Fitting a minibinder to a 4Fe-4S Mo/W bis-MGD-type domain-containing protein

How can a small helical protein cover exposed hydrophobic side chains while satisfying the hydroxyls, backbone groups and charges around them? That is the problem posed by this site on a 4Fe-4S Mo/W bis-MGD-type domain-containing protein from Bacillota, where a helix lies beside a short strand and a loop.

Target sequence: MTKENIMKKDIVCIVCPRGCTIQVNYDKNGIISMEGSSCKRGDEYARAEILSPTRMITSSVKIDNAKYTVCPVKTGAPVSKSKIFDVMEEIYKVRIKAPVQQGDVIIKDVCGTGADIIATQTFETES

Starting 65-residue binder: GPKEILLEMAYNLLDEDEYEEVKRTLKEKGLEEAMKVMANNVKNEMPEVPDDEIDKKMEKFKKML

All structures and binding effects here come from computation, not measurement. Each step mutates the current lead, initially the starting binder, and is judged against it.

What does E8N+K23E do? The predicted effect is neutral, so neither mutation is kept. In the binder's first helix, N8 preserves glutamate's hydrogen bonds to target S59 and Y92 but no longer rests against target M88. Position 23, in the second helix, has no lasting contact with the target in either form.

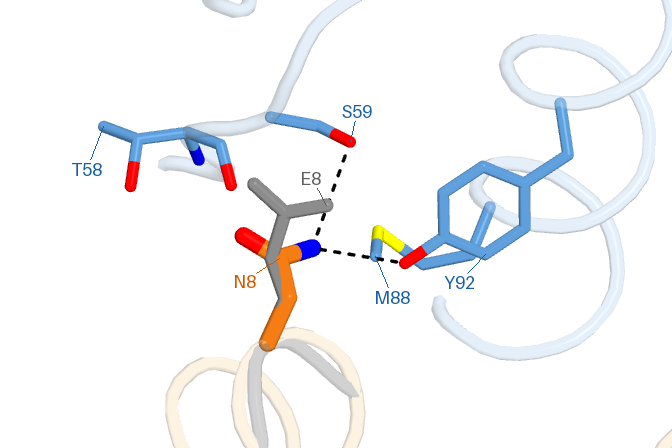
E8N near target T58, S59, M88 and Y92, with the old binder laid onto the new pose, the old side chain gray, the new one orange and target residues blue. Only one of the repeated predictions is pictured each time, with dashes for its possible hydrogen bonds; the discussion ignores those that don't recur across predictions.

How does L14R+K57G fare? Its predicted effect is strongly negative, and no reliable binding arrangement emerges. Binder K57, in the fourth helix, lies against target F85 and pairs with target D86, whereas loop residue L14 has no stable partner across the interface. Glycine removes that lysine side chain and may loosen the helix, though R14 could share the blame.

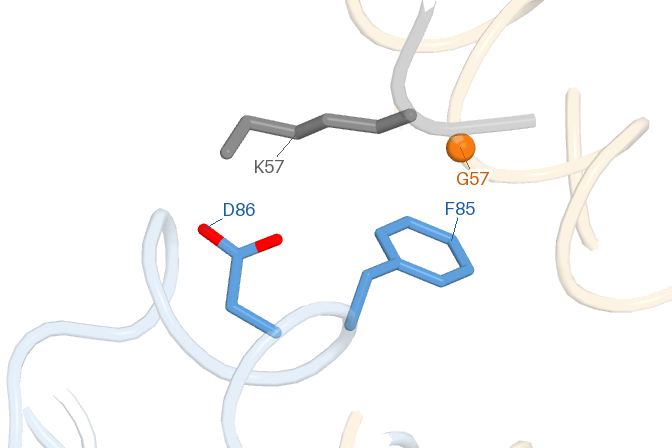
K57G beside target F85 and D86.

What happens with E8D? The predicted effect is positive, and this design becomes the current lead. Aspartate retains the hydrogen bonds to target S59 and Y92, while binder N12 gains contact with target M88. The same charge on a side chain one carbon shorter may let the first helix settle more snugly.

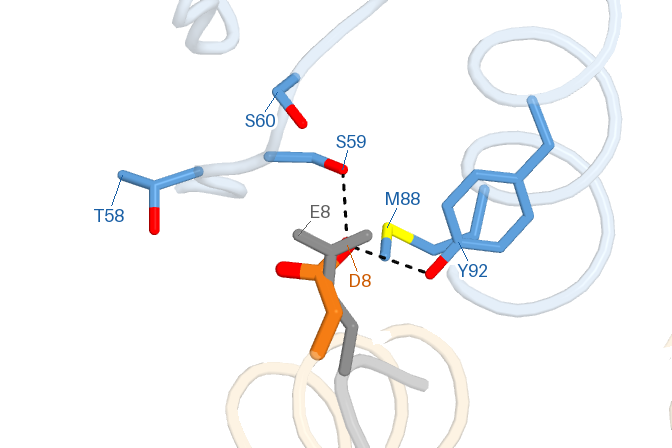
E8D among target T58, S59, S60, M88 and Y92.

What follows from D8Y+L13A? This step has a large negative predicted effect. Y8 leans on target T58 and S59 without either of aspartate's hydrogen bonds. A13, further along the first helix, still meets target I84 but loses F85, and binder N12 shifts from target M88 to I84. Polar and hydrophobic losses come together, so their costs cannot be separated.

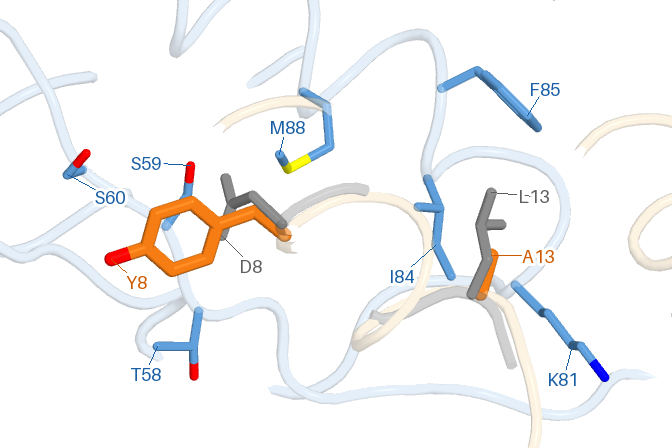
D8Y+L13A with target T58, S59, I84, F85 and M88.

How do the aromatic rings of M9F+M64Y affect the design? The predicted effect is negative. Binder F9 keeps methionine's contacts with target F85 and M88 and adds Y92, while Y64, in the fourth helix, adds a hydrogen bond to target E89. These gains do not explain the result; rigid rings may simply fit less comfortably than flexible methionines.

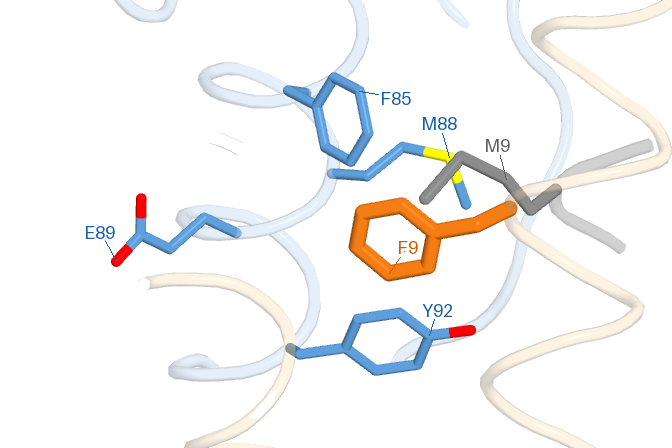
M9F near target F85, M88, E89 and Y92.

What about Y11G+N12L, both in the first helix? The pair is negative in its predicted effect. Binder Y11 only grazes target T58, but N12 hydrogen bonds to that residue's backbone, which a leucine side chain cannot do. Despite new contacts elsewhere, binder D8 also loses its bonds to target S59 and Y92. Lost hydrogen bonding and glycine's poor helix propensity could both contribute.

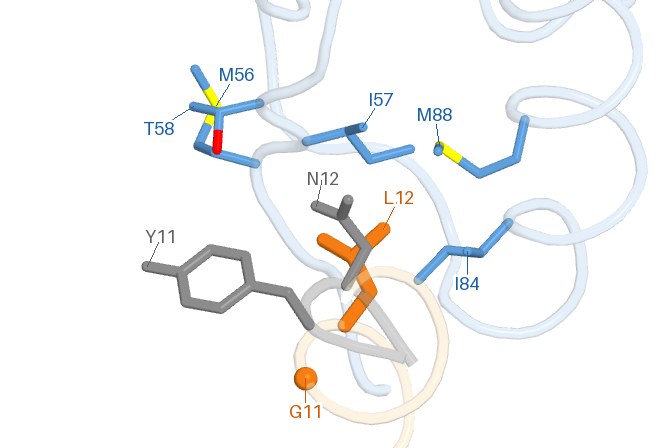
Y11G+N12L beside target I57, T58, I84 and M88.

Where does N12R lead? The predicted effect comes out negative. Arginine still bonds to the backbone of target T58, but it trades contact with target I57 for I84, and binder D8 loses its bond to target S59. The longer side chain probably makes its backbone bond at the expense of the neighbouring geometry.

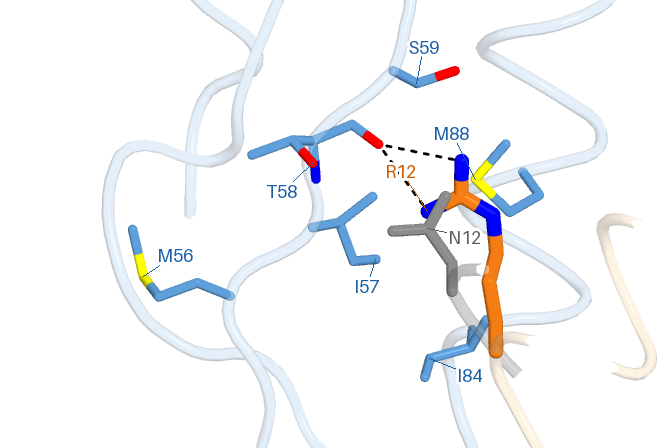
N12R with target I57, T58, S59, I84 and M88.

What does E4Y do near the start of the first helix? The predicted effect is negligible, and the current lead stays. Tyrosine forms a hydrogen bond to target S60 where glutamate has no persistent contact. A bond at the rim may do little more than replace one to water.

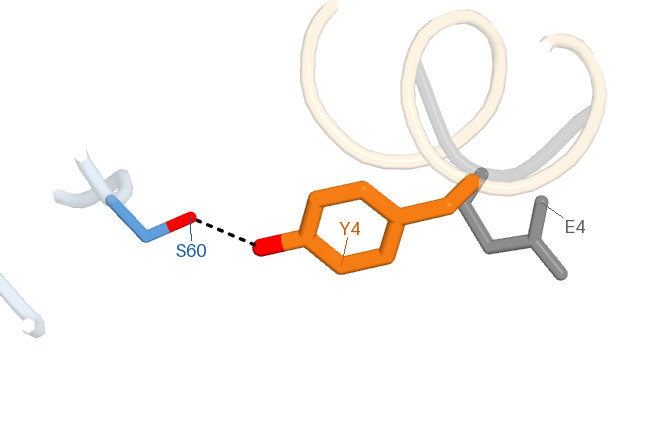
E4Y next to target S60.

How does the design respond to E45L in the third helix? With a neutral predicted effect, the mutation is left behind. Glutamate's salt bridges to target K9 and K81 give way to a glancing contact between leucine and K81. These ion pairs seem to contribute little, as is common for exposed charges.

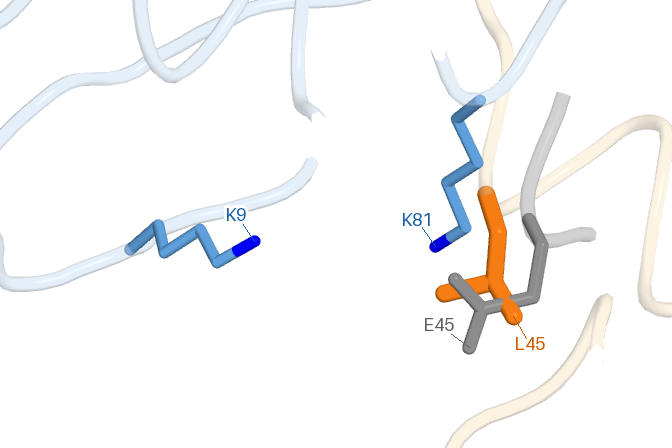
E45L near target K9 and K81.

What comes of M9E+K57Q? The predicted effect is sharply negative, and the binder can no longer be placed with confidence. E9 puts a charge where methionine covers target F85 and M88, while Q57 removes the charge that pairs with target D86. Burying a carboxylate is a plausible penalty, but this step isolates neither mutation.

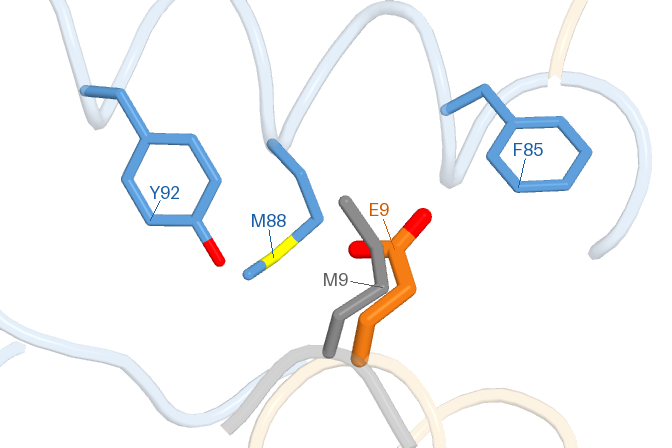
M9E with target F85, M88 and Y92.

And I5M+K60R? Here the predicted effect is positive, and both mutations join D8 in the current lead. Like isoleucine, binder M5 sits against target Y92 and makes a backbone hydrogen bond with it. In the fourth helix, R60 forms salt bridges to both target D86 and E89, where lysine reaches only E89, and binder F61 gains contact with target F85. Arginine's broad charged group may explain the gain, although M5 could also contribute.

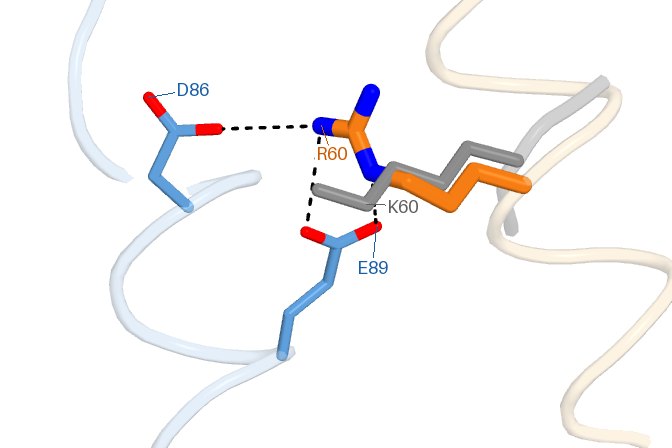
K60R beside target D86 and E89.

What is the result of N12F+K57M? A strongly negative predicted effect follows. F12 touches target I57, T58, I84 and M88 but gives up the bond to the T58 backbone, and binder D8 loses both hydrogen bonds. M57 stays against target F85 without the salt bridge to D86. Extra hydrophobic surface apparently cannot replace these polar interactions.

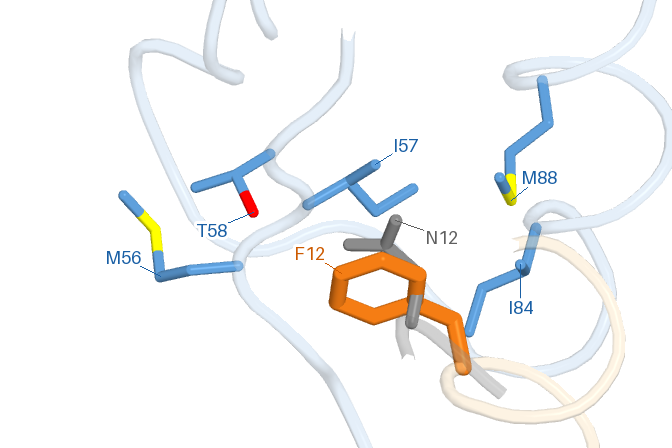
N12F among target I57, T58, I84 and M88.

What does M46L do in the loop after the third helix? Its predicted effect is essentially nil, so methionine stays. Leucine lies against target K81 and S82 just as methionine does, suggesting that the two nonpolar side chains are interchangeable here.

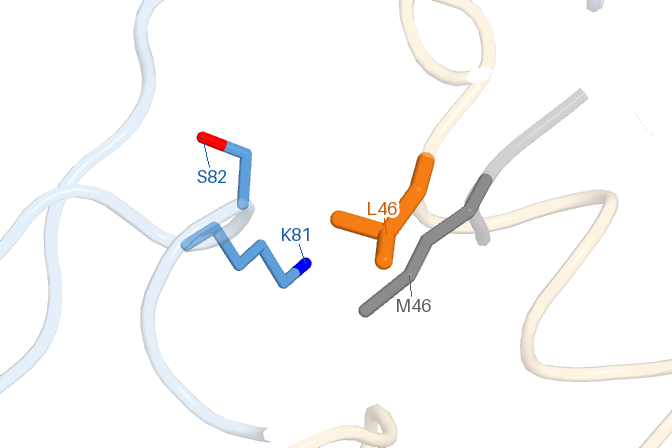
M46L near target K81 and S82.

How does N12S turn out? The predicted effect is negative, and by a wide margin. Serine only brushes target R55, I57, T58, I84 and M88, losing asparagine's backbone bond and firmer packing. Although polar, it is probably too short to span the gap.

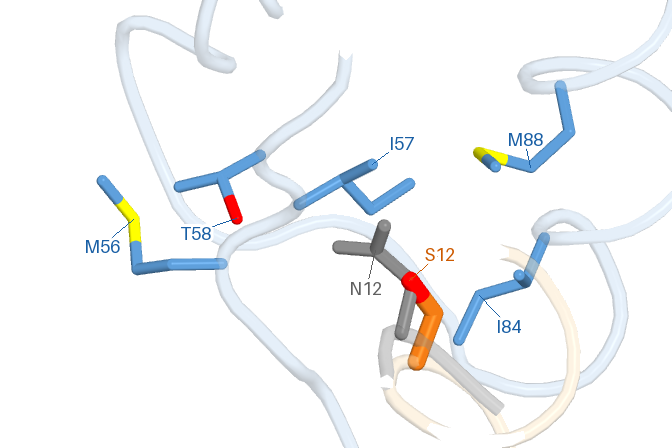
N12S with target I57, T58, I84 and M88.

What changes with D8H? This mutation has a strongly negative predicted effect. Histidine skims target S59, S60 and M88 and makes neither of aspartate's hydrogen bonds. Binder N12, E45 and F61 also lose packing contacts, which suggests that the ring disturbs the fit well beyond its own position.

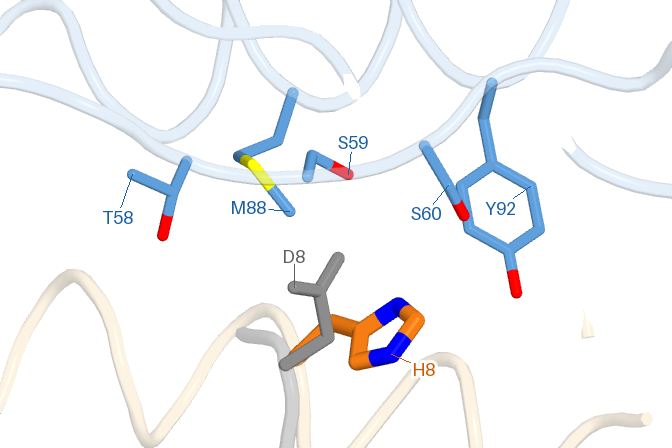
D8H beside target S59, S60, M88 and Y92.

How does D8Q compare with the current lead? The predicted effect is negative. Glutamine bonds to the backbone of target T58 instead of to S59 and Y92, while binder N12 and E45 lose packing against target M88 and K81, respectively. The new bond appears to be a poor substitute for the original pair.

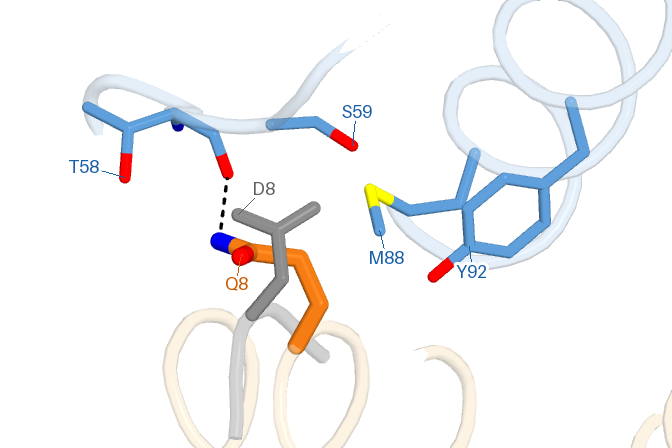
D8Q near target T58, S59, M88 and Y92.

What does M46Q bring? The predicted effect is positive, and the mutation enters the current lead. Glutamine gives up methionine's contacts with target K81 and S82 and finds no regular partner. Binder M9 gains a backbone hydrogen bond with target Y92, while E45 loses packing against target K81. The contacts do not clearly explain the gain, though a polar loop residue facing water might let the rest settle better.

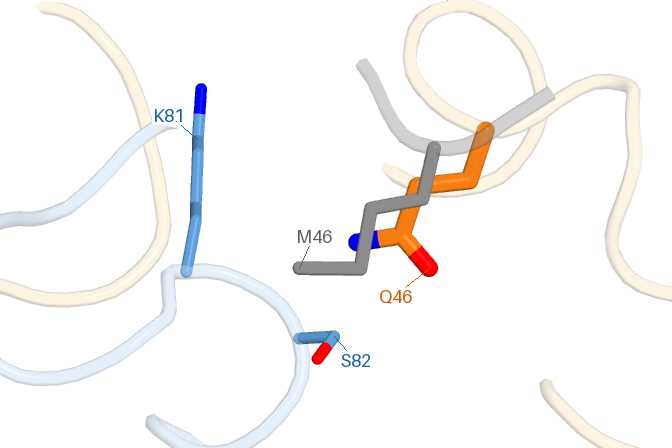
M46Q with target K81 and S82.

The best design overall carries I5M+E8D+M46Q+K60R, whose combined predicted effect relative to the start is strongly positive.

Final sequence: GPKEMLLDMAYNLLDEDEYEEVKRTLKEKGLEEAMKVMANNVKNEQPEVPDDEIDKKMERFKKML

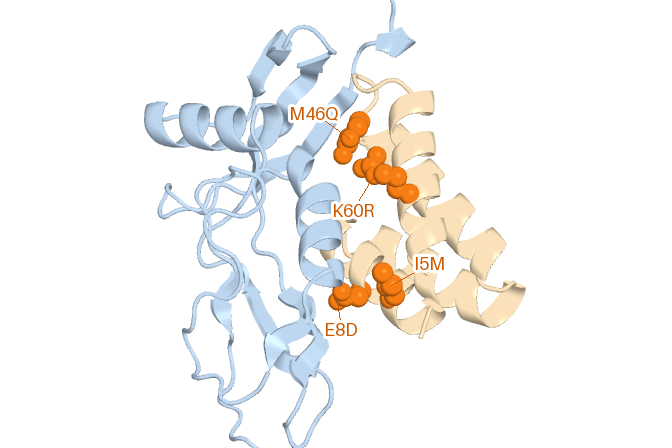
The whole final complex, with the target pale blue, the binder pale orange and side chains that differ from the start as orange spheres.

What, then, does this target want from a binder? The predictions favor closely sized polar side chains on the first helix. Aspartate at position 8 bonds to target S59 and Y92, and asparagine at 12 bonds to the target T58 backbone while meeting I57 and M88. Beside them, binder M5, M9, L13, F61 and M64 cover the hydrophobic surface formed by target I84, F85, M88 and Y92.

The favored designs also keep lysine at 57 against target F85 and arginine at 60 facing target D86 and E89. Glutamine is preferred at loop position 46, while positions 4 and 45 tolerate the changes tried. The predictions argue against rings or glutamine at 8 and against longer, shorter or hydrophobic replacements at 12. Less certainly, because those mutations come in pairs, they disfavor a charge or ring at 9, trimming L13 and removing the charge at 57.